The starting design is a 69-residue minibinder that lays two helices along a helix of its target, a type II secretion system protein from Betaproteobacteria.

Target: MLALIAAMGMVLATAGEVWHLAQQREKELELLFVGHQFRRAIAQYYEHAPDPNRRYPTSLDALLKDPRYPSTQRYLRRIYADPVGGGKEWGLVKGPAGEIYGVHSLSEEEPVKKSNFSVVDKNFEGKTKYSEWVFVHIPKPSPAR

Starting design: DDEERREWRRRLRRVLRALARLQRRTIRKVIRVMREGKESGSEEEAIAATARIMAANRKIVRKLLKQLA

Folding the sequences together gives this model.
Amino acid sequence: MLALIAAMGMVLATAGEVWHLAQQREKELELLFVGHQFRRAIAQYYEHAPDPNRRYPTSLDALLKDPRYPSTQRYLRRIYADPVGGGKEWGLVKGPAGEIYGVHSLSEEEPVKKSNFSVVDKNFEGKTKYSEWVFVHIPKPSPAR
Amino acid sequence: DDEERREWRRRLRRVLRALARLQRRTIRKVIRVMREGKESGSEEEAIAATARIMAANRKIVRKLLKQLA
Repeated sequence: MLALIAAMGMVLATAGEVWHLAQQREKELELLFVGHQFRRAIAQYYEHAPDPNRRYPTSLDALLKDPRYPSTQRYLRRIYADPVGGGKEWGLVKGPAGEIYGVHSLSEEEPVKKSNFSVVDKNFEGKTKYSEWVFVHIPKPSPAR
Repeated sequence: DDEERREWRRRLRRVLRALARLQRRTIRKVIRVMREGKESGSEEEAIAATARIMAANRKIVRKLLKQLA
């Protein structure tokens, strides 16, 4: 009787392990989606400059309503929370004038996803912290066509 | 993005099905060895056999969990 109860307990513990991994993987998938949204919005802000001096935003709120225009220019639907870190605070990749080139999670936890990254995320492979998954815009040099 | 989420969910379902099959087989084996040990008076041997069954189960579970990474 006791051995059977112990075996059933081990089976239940396995279900808990699977649940934990599945939950973390769902959060990772959401992080990748949200990070791509921030990167795209930052790129749109940069390309939508009203003059030839393309500039990055100095706050994430500028992605919701571009202050350079009198009409509403929206590049992002909302300031997404960090699904892994659990809050709306993000790490910011900043330049010397306060330019925001990109965002990253503040979580120092180790990613569960180890392989099968898309081409745009290939550099995330091998990172040991979510904070190293950095979603930055890198403009192409002279893409005149 | 939506395709990556669908791919992940398909993989998760496959792993969950394989895990369910494994756990059902494991519990049936444990029930059998415990019942046989009780009937033959070899309960210490049944406990040792159960431990071996669970060790083998754990190795397979570990492999299945790696498919979720």

The binder's first helix runs from target F33 to A3, covering mostly nonpolar side chains and forming salt bridges with target E26 and E30. Its second helix returns past target M10, T14 and L21, ending near the target loop around K114. All structures and binding effects here are computed, not measured.

## Variant 1

What does R5→Y/I27→M/V61→T do?

Prediction: It comes out far behind the starting design. Binder R5 had a salt bridge with target E30, I27 lay against target M8 and V11, and V61 against target T14. The variant cannot be placed reliably on the target, so its contacts are unknown and no single mutation can be blamed.

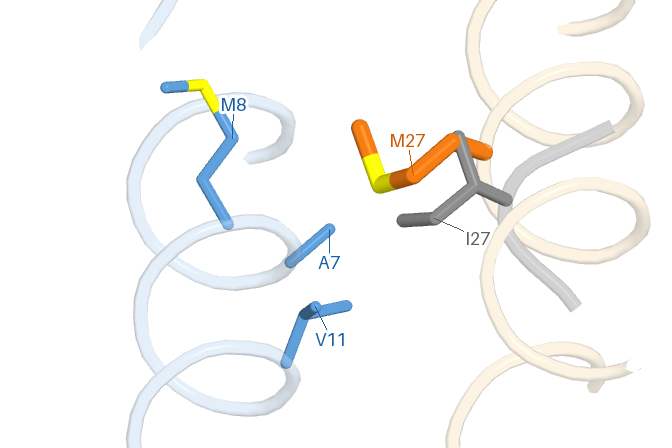
I27→M beside target A7, M8 and V11, with the old side chain gray, the new one orange and target residues blue. The close-ups each come from a single predicted structure, whose polar contacts are dashed; the text goes by what most predictions agree on, which may be fewer bonds.

## Variant 2

How does W8→F/L16→I fare?

Prediction: The pair is expected to enhance affinity and becomes the best design so far. Binder F8 still covers target R25 and L29, though it gives up tryptophan's contact with A22 and hydrogen bond to E26. Binder I16 rests against target V18, which leucine only grazed. That closer nonpolar fit may help, but neither mutation is tested alone.

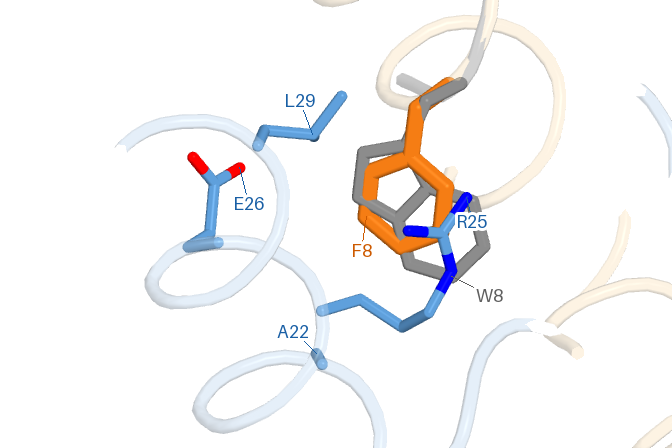
W8→F with target A22, R25, E26 and L29.

## Variant 3

What follows from I47→L/A69→P?

Prediction: The predicted effect is strongly negative. Binder position 47 hardly reaches target A3 with either side chain. Binder P69 shifts to target V112 and loses alanine's backbone hydrogen bond with K114, while binder L68 loses its own to target R25. Proline lacks a backbone NH and restricts the chain, so it may unsettle this end.

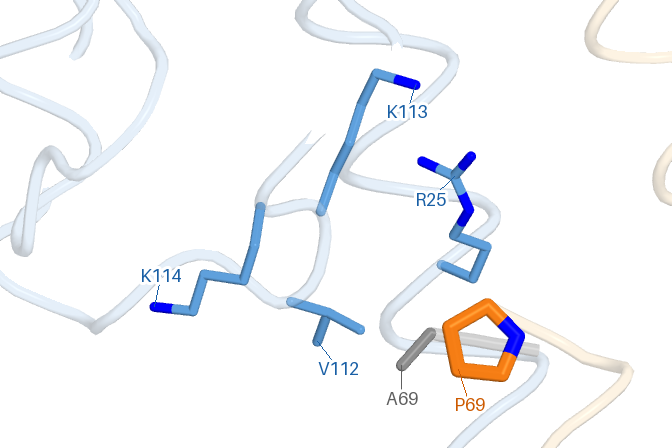
A69→P with target R25, V112, K113 and K114.

## Variant 4

Does I47→K make a difference?

Prediction: It comes out ahead in the prediction and is carried forward. Isoleucine only brushed target A3, and lysine makes no lasting target contact. Elsewhere, binder L19, I27 and T50 gain contacts with target T14, A7 and A3, respectively. The benefit therefore seems indirect, perhaps from a small change in how the helices sit.

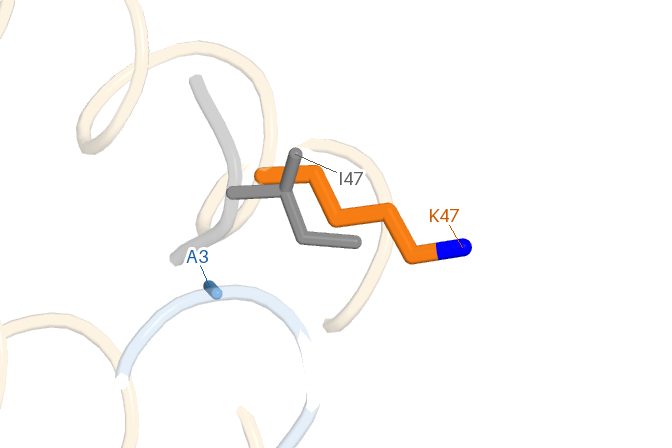
I47→K near target A3.

## Variant 5

What about D1→H/T50→S/A69→Q?

Prediction: These mutations are expected to help, and all three are kept. Binder H1 meets target F33 as aspartate did, S50 draws back from target A3, and Q69 preserves the backbone hydrogen bond with target K114. Binder V30 now reaches target A3. Histidine may suit an aromatic neighbour better than aspartate does, but the credit cannot be divided.

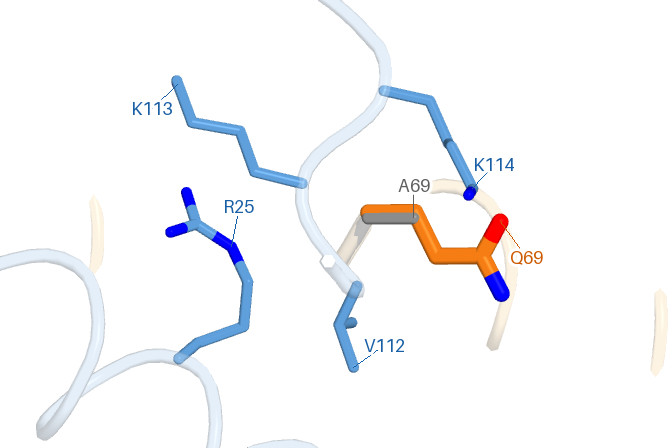
A69→Q with target R25, V112, K113 and K114.

## Variant 6

How does L68→D compare?

Prediction: It is predicted to be very harmful. Binder D68 keeps the backbone hydrogen bond to target R25 and adds a salt bridge with it, but leucine's contact with target L21 disappears. Binder L19 and L65 also lose contact with target T14 and V18, respectively. A charge pair apparently cannot replace nonpolar packing here.

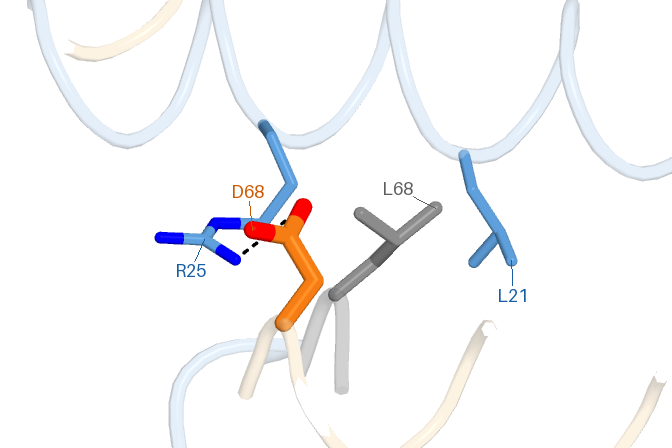
L68→D with target L21 and R25.

## Variant 7

What is the effect of M34→K/N57→T/L68→M?

Prediction: The variant falls behind the best design so far. Binder K34 leaves target A3 and only skims M1, while T57 stays on target M10. Binder M68 spreads over target V18, L21 and A22, yet binder I27 and V30 both lose target A7, and I27 also loses V11. Looser packing there may outweigh methionine's wider reach.

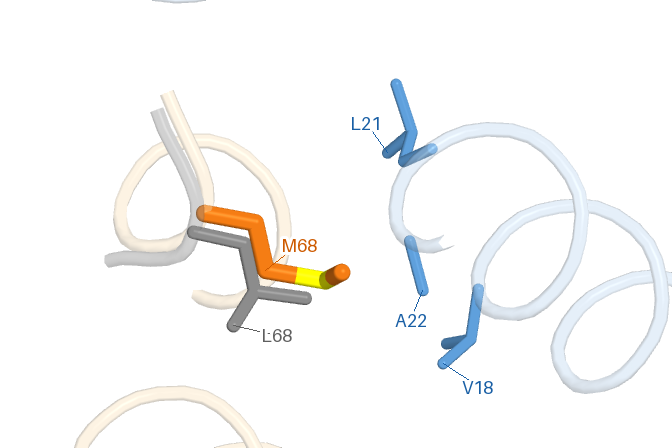
L68→M with target V18, L21 and A22.

## Variant 8

What happens with R5→F/V30→I/L68→K?

Prediction: It is expected to hurt greatly, and no dependable binding arrangement emerges. Binder R5 had paired with target E26, V30 lay on target A3 and A7, and L68 on target L21. Phenylalanine cannot form that salt bridge, and lysine could put positive charge near target R25, but both explanations are conjecture.

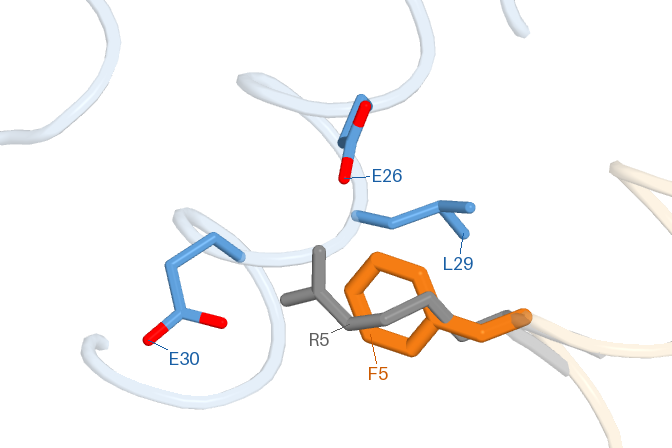
R5→F with target E26, L29 and E30.

## Variant 9

What does V30→I do alone?

Prediction: It is predicted to be harmless, with no gain, so valine stays. Although larger, binder I30 touches target A3 and A7 more lightly. The previous variant's loss therefore probably involves the mutations at binder positions 5 or 68.

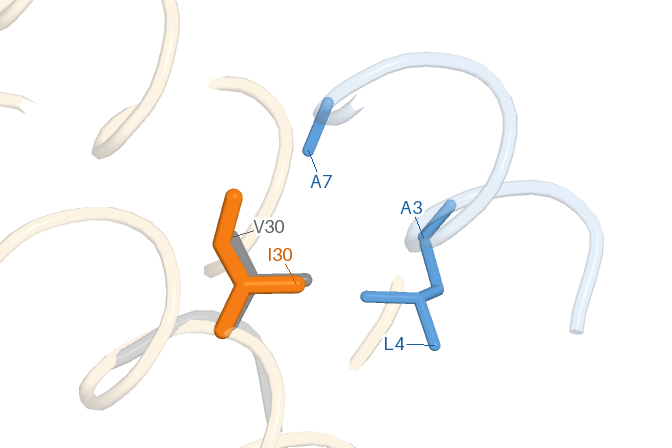
V30→I with target A3, L4 and A7.

## Variant 10

How does H1→T/F8→Y turn out?

Prediction: The predicted effect is negative. Binder T1 scarcely reaches target F33, where histidine made fuller contact. Binder Y8 covers target R25 and L29 like phenylalanine, with no new hydrogen bond from its hydroxyl, and binder L65 loses target V18. Weaker contact with target F33 is a possible cause, though not isolated.

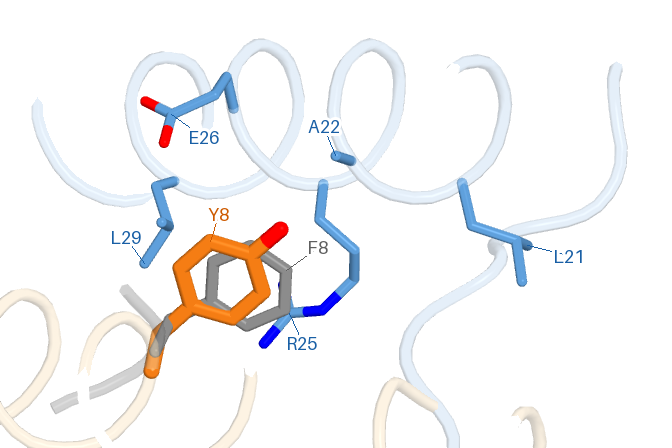
F8→Y with target L21, A22, R25, E26 and L29.

## Variant 11

Does R58→Y matter?

Prediction: Expected affinity is about unchanged, and the mutation is not kept. Binder R58 by now only grazes target M10, and tyrosine finds no steady partner. Binder R62 gains a salt bridge with target E17, while binder L65 loses target V18. Position 58 appears peripheral.

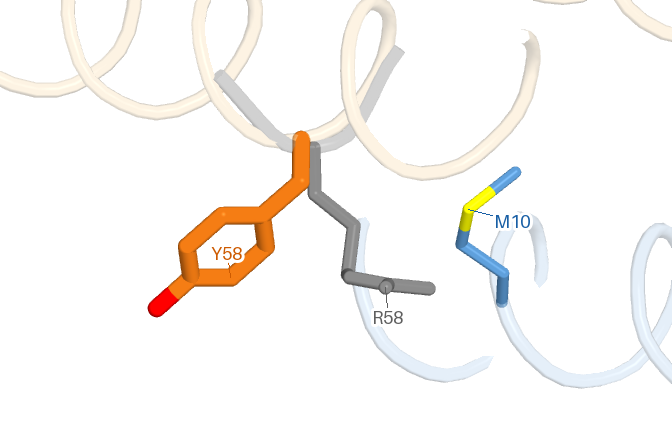
R58→Y near target M10.

## Variant 12

What comes of I16→V?

Prediction: It comes out level in the prediction, so isoleucine remains. The shorter binder V16 only just reaches target V18, while binder F8 gains target A22 and Q69 gains target V112. These shifts may compensate, or close contact at position 16 may matter little.

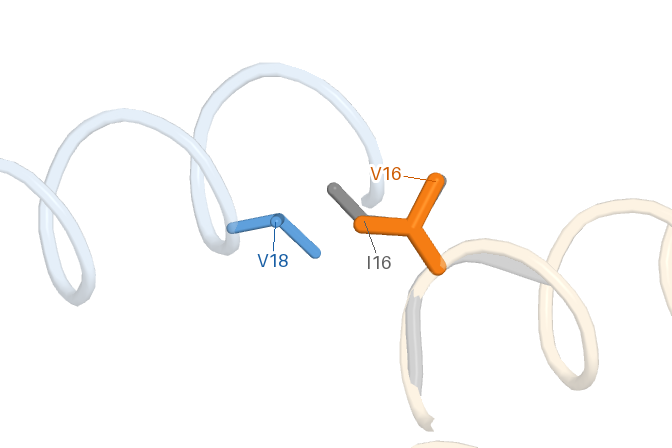
I16→V beside target V18.

## Variant 13

Where does F8→W/V30→I/M34→E land?

Prediction: The predicted effect is neutral, and nothing is carried forward. Binder W8 recovers its contact with target A22 and hydrogen bond to E26. Binder I30 keeps target A3 but loses A7, and E34 rests on target A3 as methionine did. Either ring seems workable at position 8, although opposing effects could cancel.

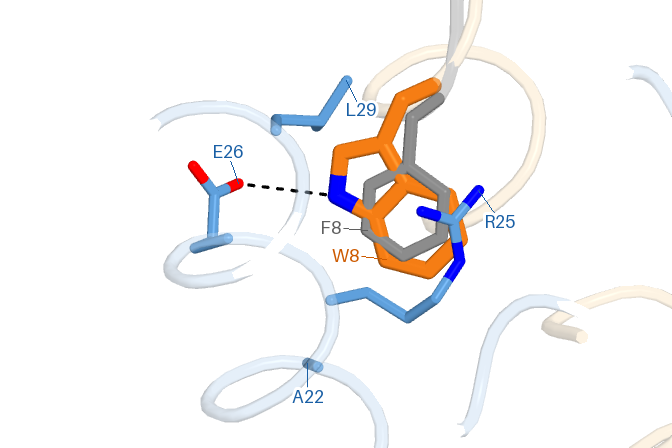
F8→W with target A22, R25, E26 and L29.

## Variant 14

What does L68→W bring?

Prediction: It is expected to reduce affinity sharply. Binder W68 lies against target L21, A22 and R25, but the backbone hydrogen bond to R25 is gone, as is binder Q69's to target K114. Binder I16 also loses target V18. The bulky ring probably displaces the binder's end, so being nonpolar is not enough.

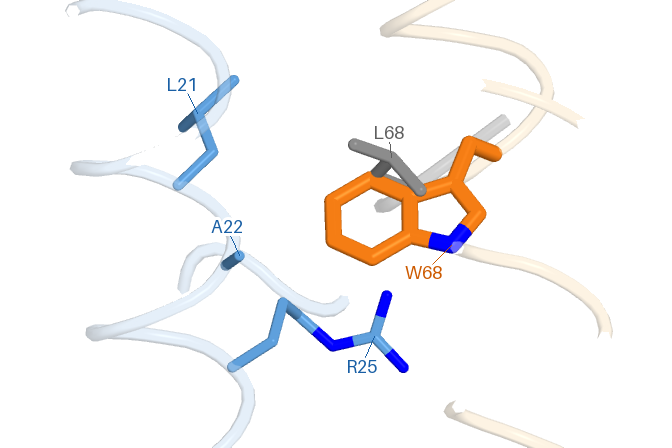
L68→W with target L21, A22 and R25.

## Variant 15

How does R9→H/Q69→F perform?

Prediction: The pair comes out far behind. Binder H9 makes a hydrogen bond to target E26 in place of arginine's salt bridge. Binder F69 moves onto target L21 and V112, giving up the backbone hydrogen bond with K114. Either loss could be responsible, and the second also occurred with proline at position 69.

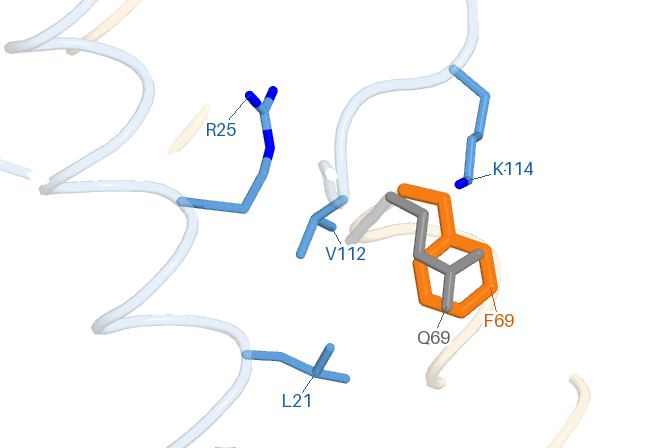
Q69→F with target L21, R25, V112 and K114.

## Variant 16

Does M34→L change anything?

Prediction: It is expected neither to help nor to hurt, so methionine stays. Binder L34 touches target L4 as well as A3, while binder V30 loses A3. This looks like an even exchange of nonpolar contacts.

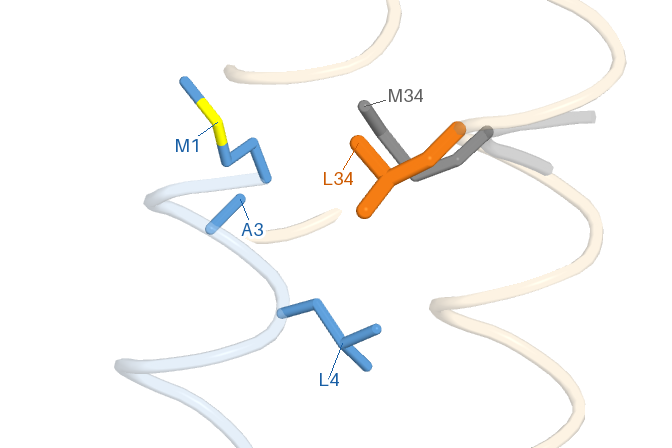
M34→L with target M1, A3 and L4.

## Variant 17

What results from L12→M/L65→M?

Prediction: The pair is predicted to be harmful. Binder M12 still meets target A22, and M65 still meets target E17, V18 and L21. However, binder I16 loses target V18, while binder L19 and Q23 lose their packing and hydrogen bond, respectively, with target T14. The longer, flexible methionines may seat the helices less snugly.

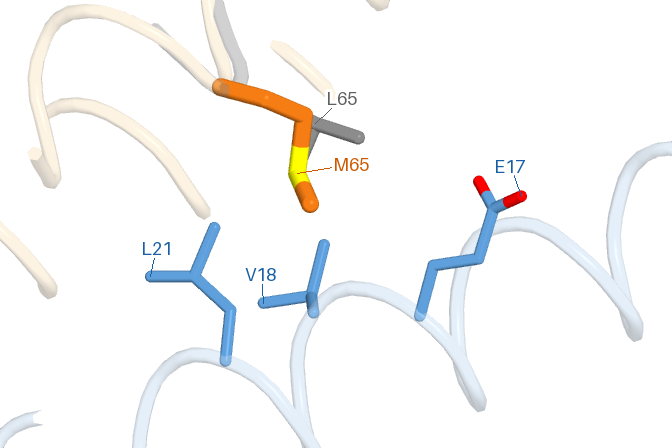
L65→M with target E17, V18 and L21.

## What the target wants

The best design overall is variant 5, carrying D1→H/W8→F/L16→I/I47→K/T50→S/A69→Q. It comes out far ahead of the start in the prediction, with a confidently modelled interface.

Final design: HDEERREFRRRLRRVIRALARLQRRTIRKVIRVMREGKESGSEEEAKAASARIMAANRKIVRKLLKQLQ

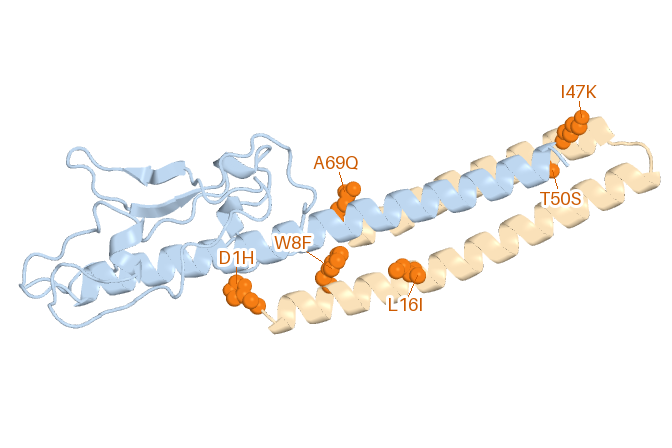
The final complex, with the target pale blue, the binder pale orange and side chains that differ from the start as orange spheres.

The predictions favor a long nonpolar face against the target helix. Binder I27, V30, I31, M34 and M54 cover the stretch from target A3 to V11, while L12, I16, L19, V61 and L65 cover target T14 to A22. Binder Q23 adds a hydrogen bond to target T14. Modest substitutions are tolerated at binder positions 16, 30 and 34, but paired methionines at 12 and 65 are disfavored. Lysine is preferred to isoleucine at binder position 47, away from direct contact.

Toward the binder's N-terminus, the favored design places histidine against target F33, an aromatic ring over target R25 and L29, and arginines at positions 5 and 9 near target E26. Every variant replacing either arginine falls far behind, though always with other mutations present.

The clearest predicted preference is for leucine at binder position 68, against target L21, with the backbone at 68 and 69 free to hydrogen bond to target R25 and K114. The predictions argue against aspartate or tryptophan at 68 and, less certainly, proline or phenylalanine at 69.